Substitutions in a minibinder directed at FlbD

The target is the flagellar protein FlbD, with the sequence: MLPAHFIALMITLTHFNNRSFLLNPFLIEQVESLPDTTITLTNGKKLIVKESPEEVGRIMTAFLNKITLISGLAAEEGVHRCSKAEQ

The starting design is a 90-residue minibinder: SNFFPGSLLGFAARASGDAALVEELRKDLFELVDLVFEAMTASPKEKRRIARKLNRYERKFKRIKRRDPGLRPIAVNNLLAVEAVRELMQ

Predicted structure:
Amino acid sequence: MLPAHFIALMITLTHFNNRSFLLNPFLIEQVESLPDTTITLTNGKKLIVKESPEEVGRIMTAFLNKITLISGLAAEEGVHRCSKAEQ
Amino acid sequence: SNFFPGSLLGFAARASGDAALVEELRKDLFELVDLVFEAMTASPKEKRRIARKLNRYERKFKRIKRRDPGLRPIAVNNLLAVEAVRELMQ
């Protein structure tokens, strides 16, 4: 049985075999299309998911907005967002 | 084709200017995720050890949340993980 706080800190993604799994977005280092969506975790582990890179990006942005609201960081205080690479 | 510009932790390091602290928080998060699973089957002795770790983590992350605006999201994330472990040990 998973606690409510554990669920709140996770996003749900779909493994290539159609099984859903939970992942904390702070552990994501990179998201690429190769040609399937490949997520590289900060420890080097790679996951292949059915969501497109754009969909993963939207899910991560929604997660960051949720965490920012919990921390008391509103839009007028500089909400942190996932964004496209700048360089 | 990389839609995501880098890790949320990479962004935190740039926003805070403290890459070393971000690396600490990353390692702490990996340990906390492991503790979630350990707590599911922890003995009373293991629960006491885990509880002491959680108290230290909570103080650390609350301090960072209060003092480092660029690190608030990861600090809050890690506080949620602390609470998740506590819920499993009740």

All structures and outcomes come from comparing predicted complexes, and none is measured.

The first variant changes binder Phe4 to Ala and Phe11 to Met. Phe4, in a loop, rests on target Val31 and Met60, while Phe11, in helix 1, has no lasting contact. The predicted association is stronger, and this variant becomes the parent, the design on which further substitutions are made. Ala4 lies against target Glu29 and forms a backbone hydrogen bond to it, while Met11 grazes target Leu64. A smaller residue may let the loop settle differently, but neither substitution can be credited alone.

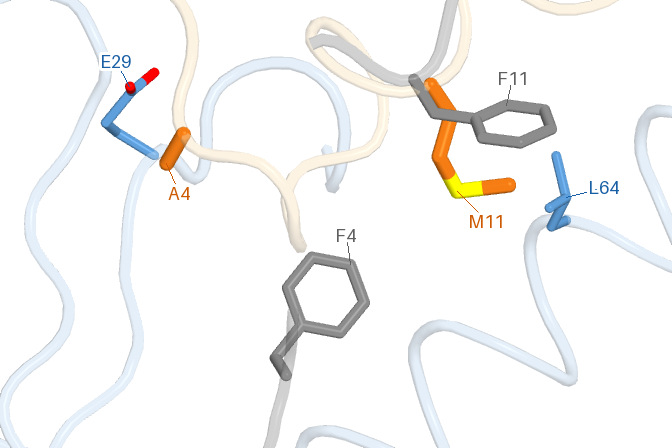
Phe4 to Ala and Phe11 to Met, with the old binder overlaid on the new pose, old side chains gray, new ones orange, and target Glu29 and Leu64 blue. These views use one predicted model apiece and draw its polar contacts as dashes; a bond that most other predictions lack is treated as absent in the text.

Changing binder Ala84 to Arg alters a helix 4 position that sits against target His5 and Phe6. The target is predicted to find this a far looser partner. No reliable pose emerges, plausibly because a long, charged side chain cannot fit where a methyl group did.

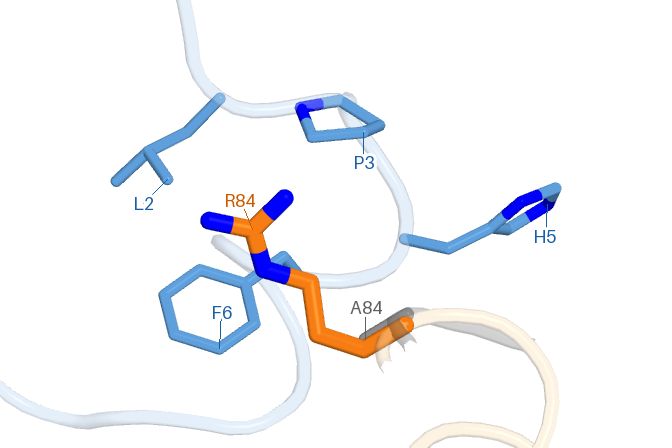
Ala84 to Arg, with target Leu2, Pro3, His5 and Phe6.

Binder Phe30 to Glu is paired with Asn77 to Tyr. Phe30, in helix 2, touches target Leu27 and Asn43; Asn77, in helix 4, hydrogen-bonds to target Asn24 and leans on Phe26. The variant is a worse predicted binder than the parent. Tyr77 keeps both partners and adds target Leu9 and Phe63, but Glu30 makes no stable contact and binder Leu29 leaves target Leu27. The bulky ring may displace neighbouring packing, although the two effects are not separated here.

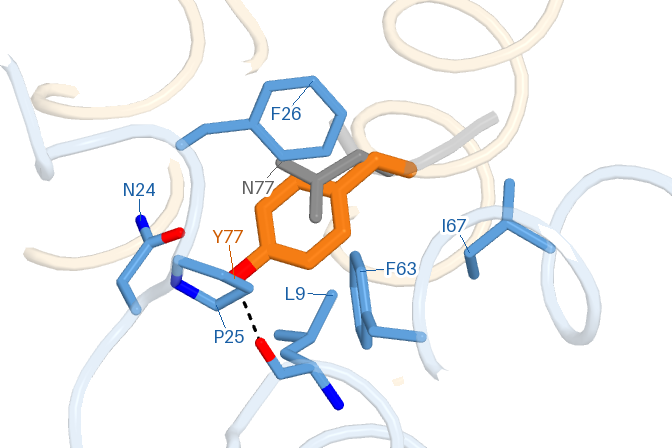
Asn77 to Tyr, with target Leu9, Asn24, Phe26 and Phe63.

Binder Glu87 to Arg reverses the charge of a helix 4 residue that contacts target Pro3 and His5 and hydrogen-bonds to His5 and the target's Ala4 backbone. The result is weaker predicted binding. Arg87 retains Pro3 and the His5 bond but loses the backbone bond, which probably needs an acceptor such as carboxylate. Contacts with target Glu29 and Ile70 also lapse.

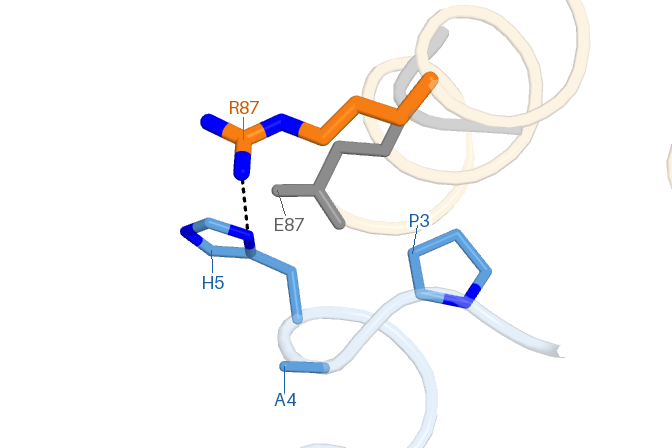
Glu87 to Arg, with target Pro3, Ala4 and His5.

Binder Glu87 to Trp puts a large aromatic group in place of the same hydrogen-bonding residue. The computed verdict is an impaired binder. Trp87 touches only target Pro3, and binder Ala84 loses target His5, suggesting that bulk cannot replace the polar bonds.

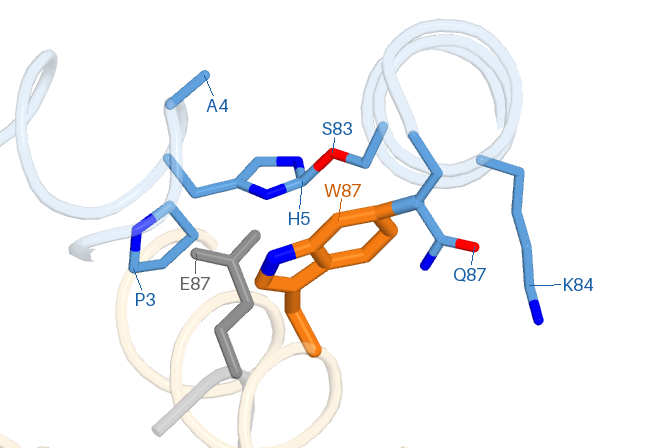
Glu87 to Trp, with target residues including Pro3, Ala4 and His5.

Binder Ile74 to Leu and Asn77 to Glu alter two helix 4 residues resting on target Phe26, the second also bonded to Asn24. Together they reduce predicted binding. Those contacts survive and Glu77 reaches target Leu9, but binder Leu29 again leaves target Leu27. A longer, charged residue may sit poorly in these largely nonpolar surroundings.

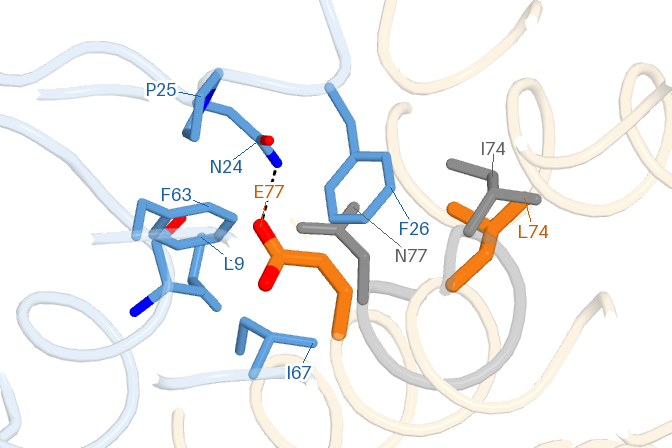
Asn77 to Glu and Ile74 to Leu, with target Leu9, Asn24 and Phe26.

Binder Leu9 to Asp replaces a helix 1 side chain lying against target Phe26. The modelled association is far weaker than the parent's. The binder cannot be placed with confidence, and the likely cause is a charge where the aromatic ring had a nonpolar partner.

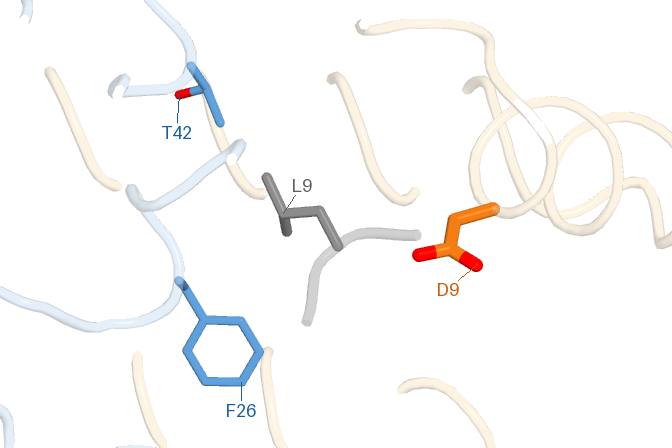
Binder Leu9 to Asp, overlaid on the parent's pose, with target Phe26 and Thr42.

Binder Ala84 to Phe revisits the position against target His5 and Phe6. This is expected to make a much looser partner, and no dependable pose results. Since aromatic and charged replacements fare alike, size is probably the constraint.

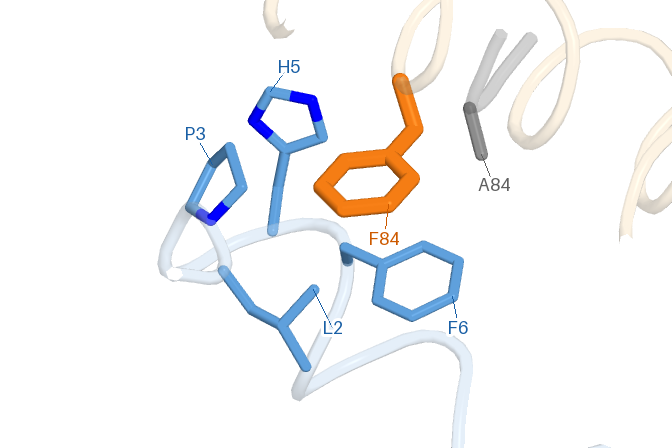
Ala84 to Phe, with target Leu2, Pro3, His5 and Phe6.

Binder Phe3 to Tyr adds a hydroxyl to a loop residue that only brushes target Glu29. The variant is predicted to bind about as well as the parent, which is retained. Tyr3 skims target Val31 and Pro53, apparently too lightly to matter.

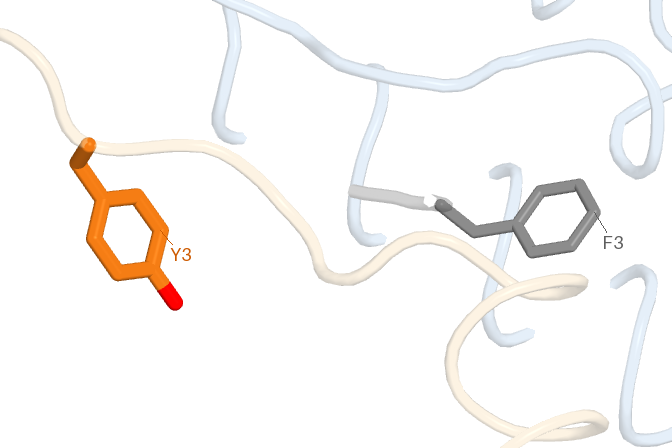
Phe3 to Tyr, with the old binder overlaid on the new pose and no target residue near enough to draw.

Binder Ser7 to Met accompanies Arg72 to Ile. Ser7, in a loop, meets target Glu29, and Arg72, in helix 4, meets target Ser71. The pair produces much weaker predicted binding and leaves the pose uncertain. Both put nonpolar groups opposite polar ones, so either could be responsible.

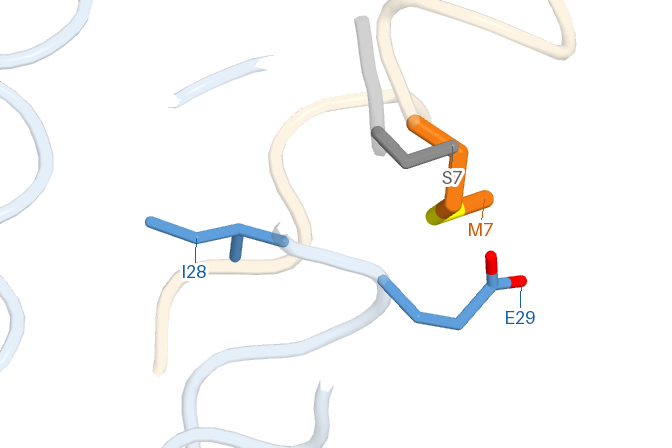
Ser7 to Met, with target Ile28 and Glu29.

Binder Phe3 to Lys and Glu87 to Phe alter the light touch on target Glu29 and the hydrogen bonds to target Ala4 and His5. The prediction is an impaired binder. Lys3 finds no steady partner, Phe87 keeps only target Pro3, and binder Ala4 moves from target Glu29 to Val31. The missing bonds at position 87 are a likely contributor, as with tryptophan.

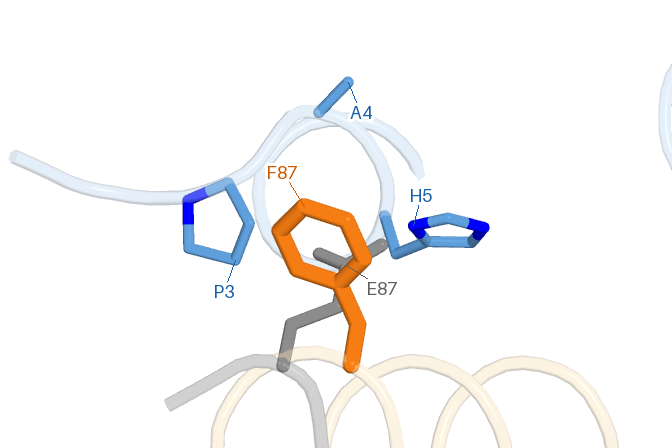
Glu87 to Phe, with target Pro3, Ala4 and His5.

Binder Ala81 to Met lengthens a helix 4 residue that scarcely reaches target Leu9. It improves predicted binding, and the variant becomes the parent. Met81 nestles against target Phe6, Leu9 and Met10. Covering this hydrophobic patch with a flexible side chain seems to outweigh two losses: the contact of binder Val76 with target Ile70, and the bond from binder Glu87 to the target backbone.

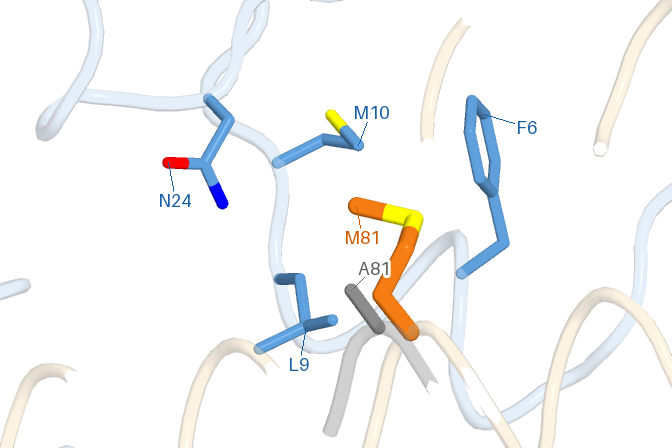
Ala81 to Met, with target Phe6, Leu9, Met10 and Asn24.

Binder Phe30 to Glu now comes alone, removing the ring from target Leu27 and Asn43. The computed association is stronger, and the substitution is carried forward. Glu30 only grazes target Leu27, Thr42 and Asn43, so contacts do not explain the gain. The result points to Tyr77 as the liability in the earlier pairing, although the parent has since changed.

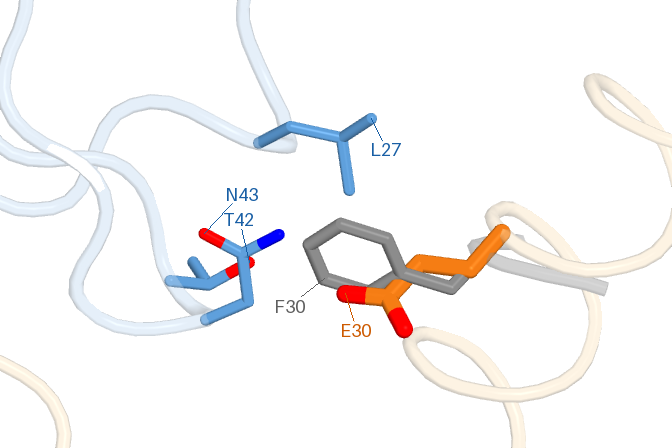
Phe30 to Glu, with target Leu27, Thr42 and Asn43.

Binder Leu9 to Glu and Asn77 to His replace two neighbours of target Phe26, including the partner of target Asn24. The target is predicted to hold this variant far more loosely. No trustworthy pose is obtained, echoing aspartate at binder position 9 and suggesting that an acid is unwelcome there, though His77 may contribute.

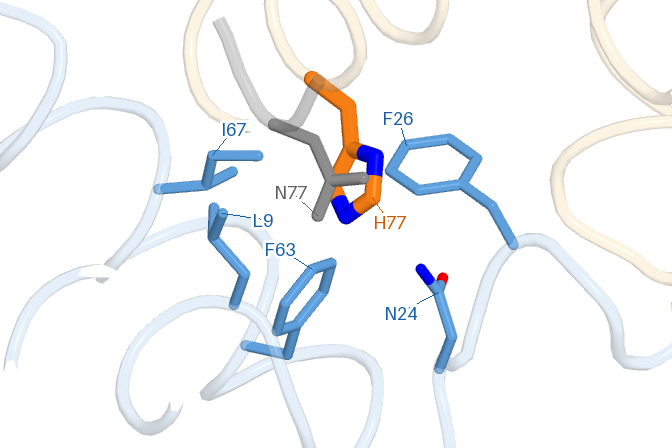
Asn77 to His, with target Leu9, Asn24 and Phe26.

Binder Asn2 to Phe is combined with Glu87 to Lys. Asn2, in a loop, brushes target Glu29, while Glu87 touches target Pro3 and bonds to His5. The variant is modelled as a worse binder than the parent. Phe2 skims target Glu54 and binder Leu80 gains target Ile70, but Lys87 hardly reaches its former partners. The lost hydrogen bond plausibly matters.

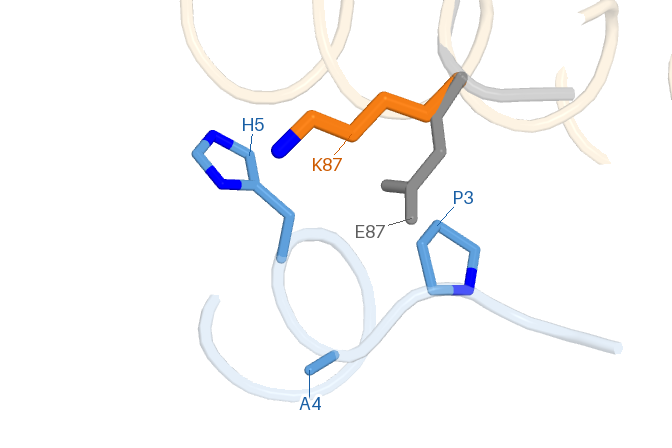
Glu87 to Lys, with target Pro3, Ala4 and His5.

Binder Val33 to Gly and Ile74 to Gln change a helix 2 residue without stable target contact and a neighbour of target Phe26. Much weaker binding is predicted. The contacts say little about why: Gly33 has no steady partner, Gln74 still meets Phe26, and binder Leu80 gains target His5. Glycine may destabilise the helix, or the polar amide may suit the ring poorly.

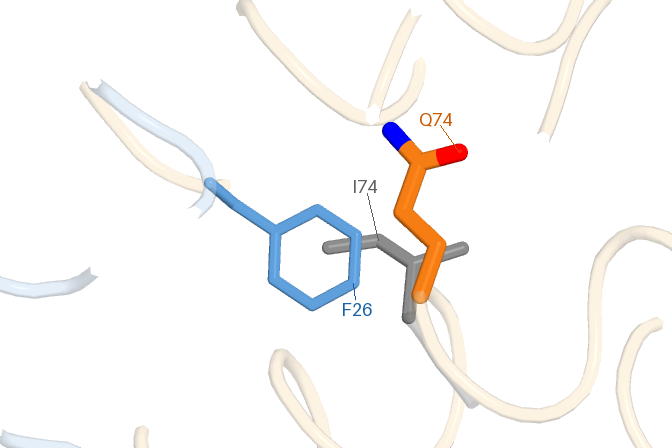
Ile74 to Gln, with target Phe26.

Binder Val33 to Leu and Ile74 to Leu replace the same two residues, of which only Ile74 rests on the target. The predicted verdict is an improved binder, which becomes the parent. Leu74 stays on target Phe26, and Leu33 lightly reaches target Phe6, Met10 and Leu27, perhaps extending the hydrophobic surface. Neither effect is isolated, but tolerance of Leu74 here casts suspicion on Glu77 in the earlier pair.

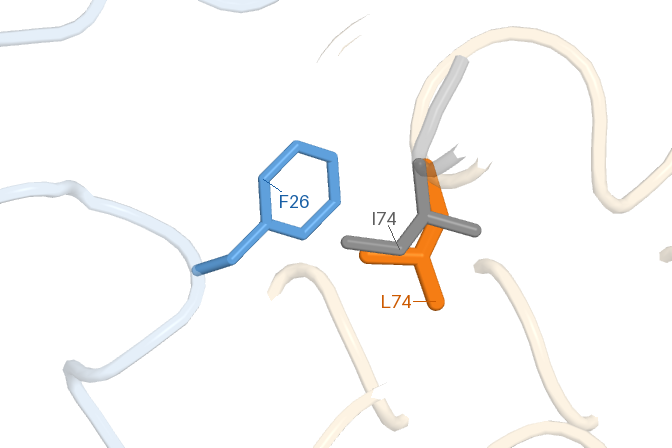
Ile74 to Leu, with target Phe26.

Binder Leu9 to Trp and Met81 to Ile alter the contacts with target Phe26 and with target Phe6 and Leu9, respectively. They reduce predicted binding relative to the parent. Trp9 spreads across target Pro25, Phe26 and Met60, while Ile81 loses Phe6. The pose shifts, adding hydrogen bonds to the target backbone but parting binder Ala4 from target Glu29 and bringing binder Glu23 near that like charge. The large ring may force the shift, or the shorter isoleucine may leave a gap.

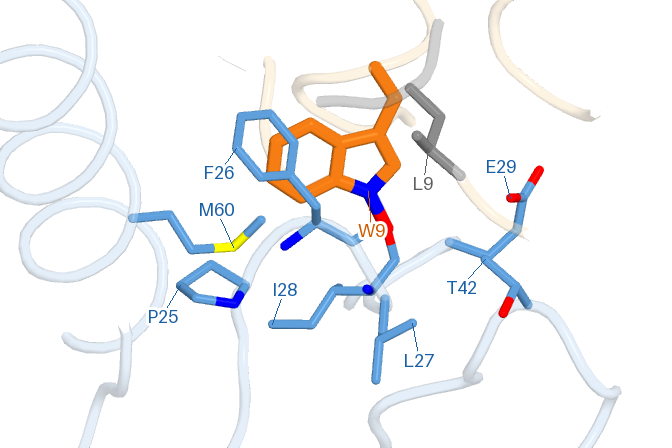
Binder Leu9 to Trp, with target residues including Pro25, Phe26, Glu29 and Met60.

The best design carries Phe4 to Ala, Phe11 to Met, Phe30 to Glu, Val33 to Leu, Ile74 to Leu and Ala81 to Met. It is predicted to bind far better than the starting design, through a confidently modelled interface.

Its sequence is: SNFAPGSLLGMAARASGDAALVEELRKDLEELLDLVFEAMTASPKEKRRIARKLNRYERKFKRIKRRDPGLRPLAVNNLLMVEAVRELMQ

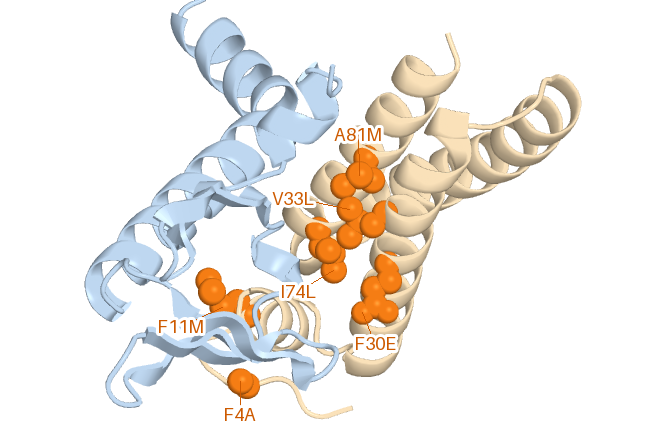
The final complex, with the target pale blue, the binder pale orange, and side chains that differ from the start as orange spheres.

The predictions favor aliphatic side chains on two hydrophobic patches: binder Leu8, Leu9 and Leu74 around target Phe26, and binder Met81 across target Phe6 and Leu9. They also favor a small alanine at binder position 84, asparagine at 77 to bond with target Asn24, and glutamate at 87 to bond with target His5 and the adjacent backbone. Binder position 30 does better with glutamate than phenylalanine, while Ala4 with Met11, and Leu33 with Leu74, are supported only as pairs. The binder changes to avoid are bulk at 84, an acid at 9, and basic or aromatic residues at 87. Paired variants also argue, less directly, against enlarging Asn77, making Ser7 and Arg72 nonpolar, or combining glycine at 33 with glutamine at 74.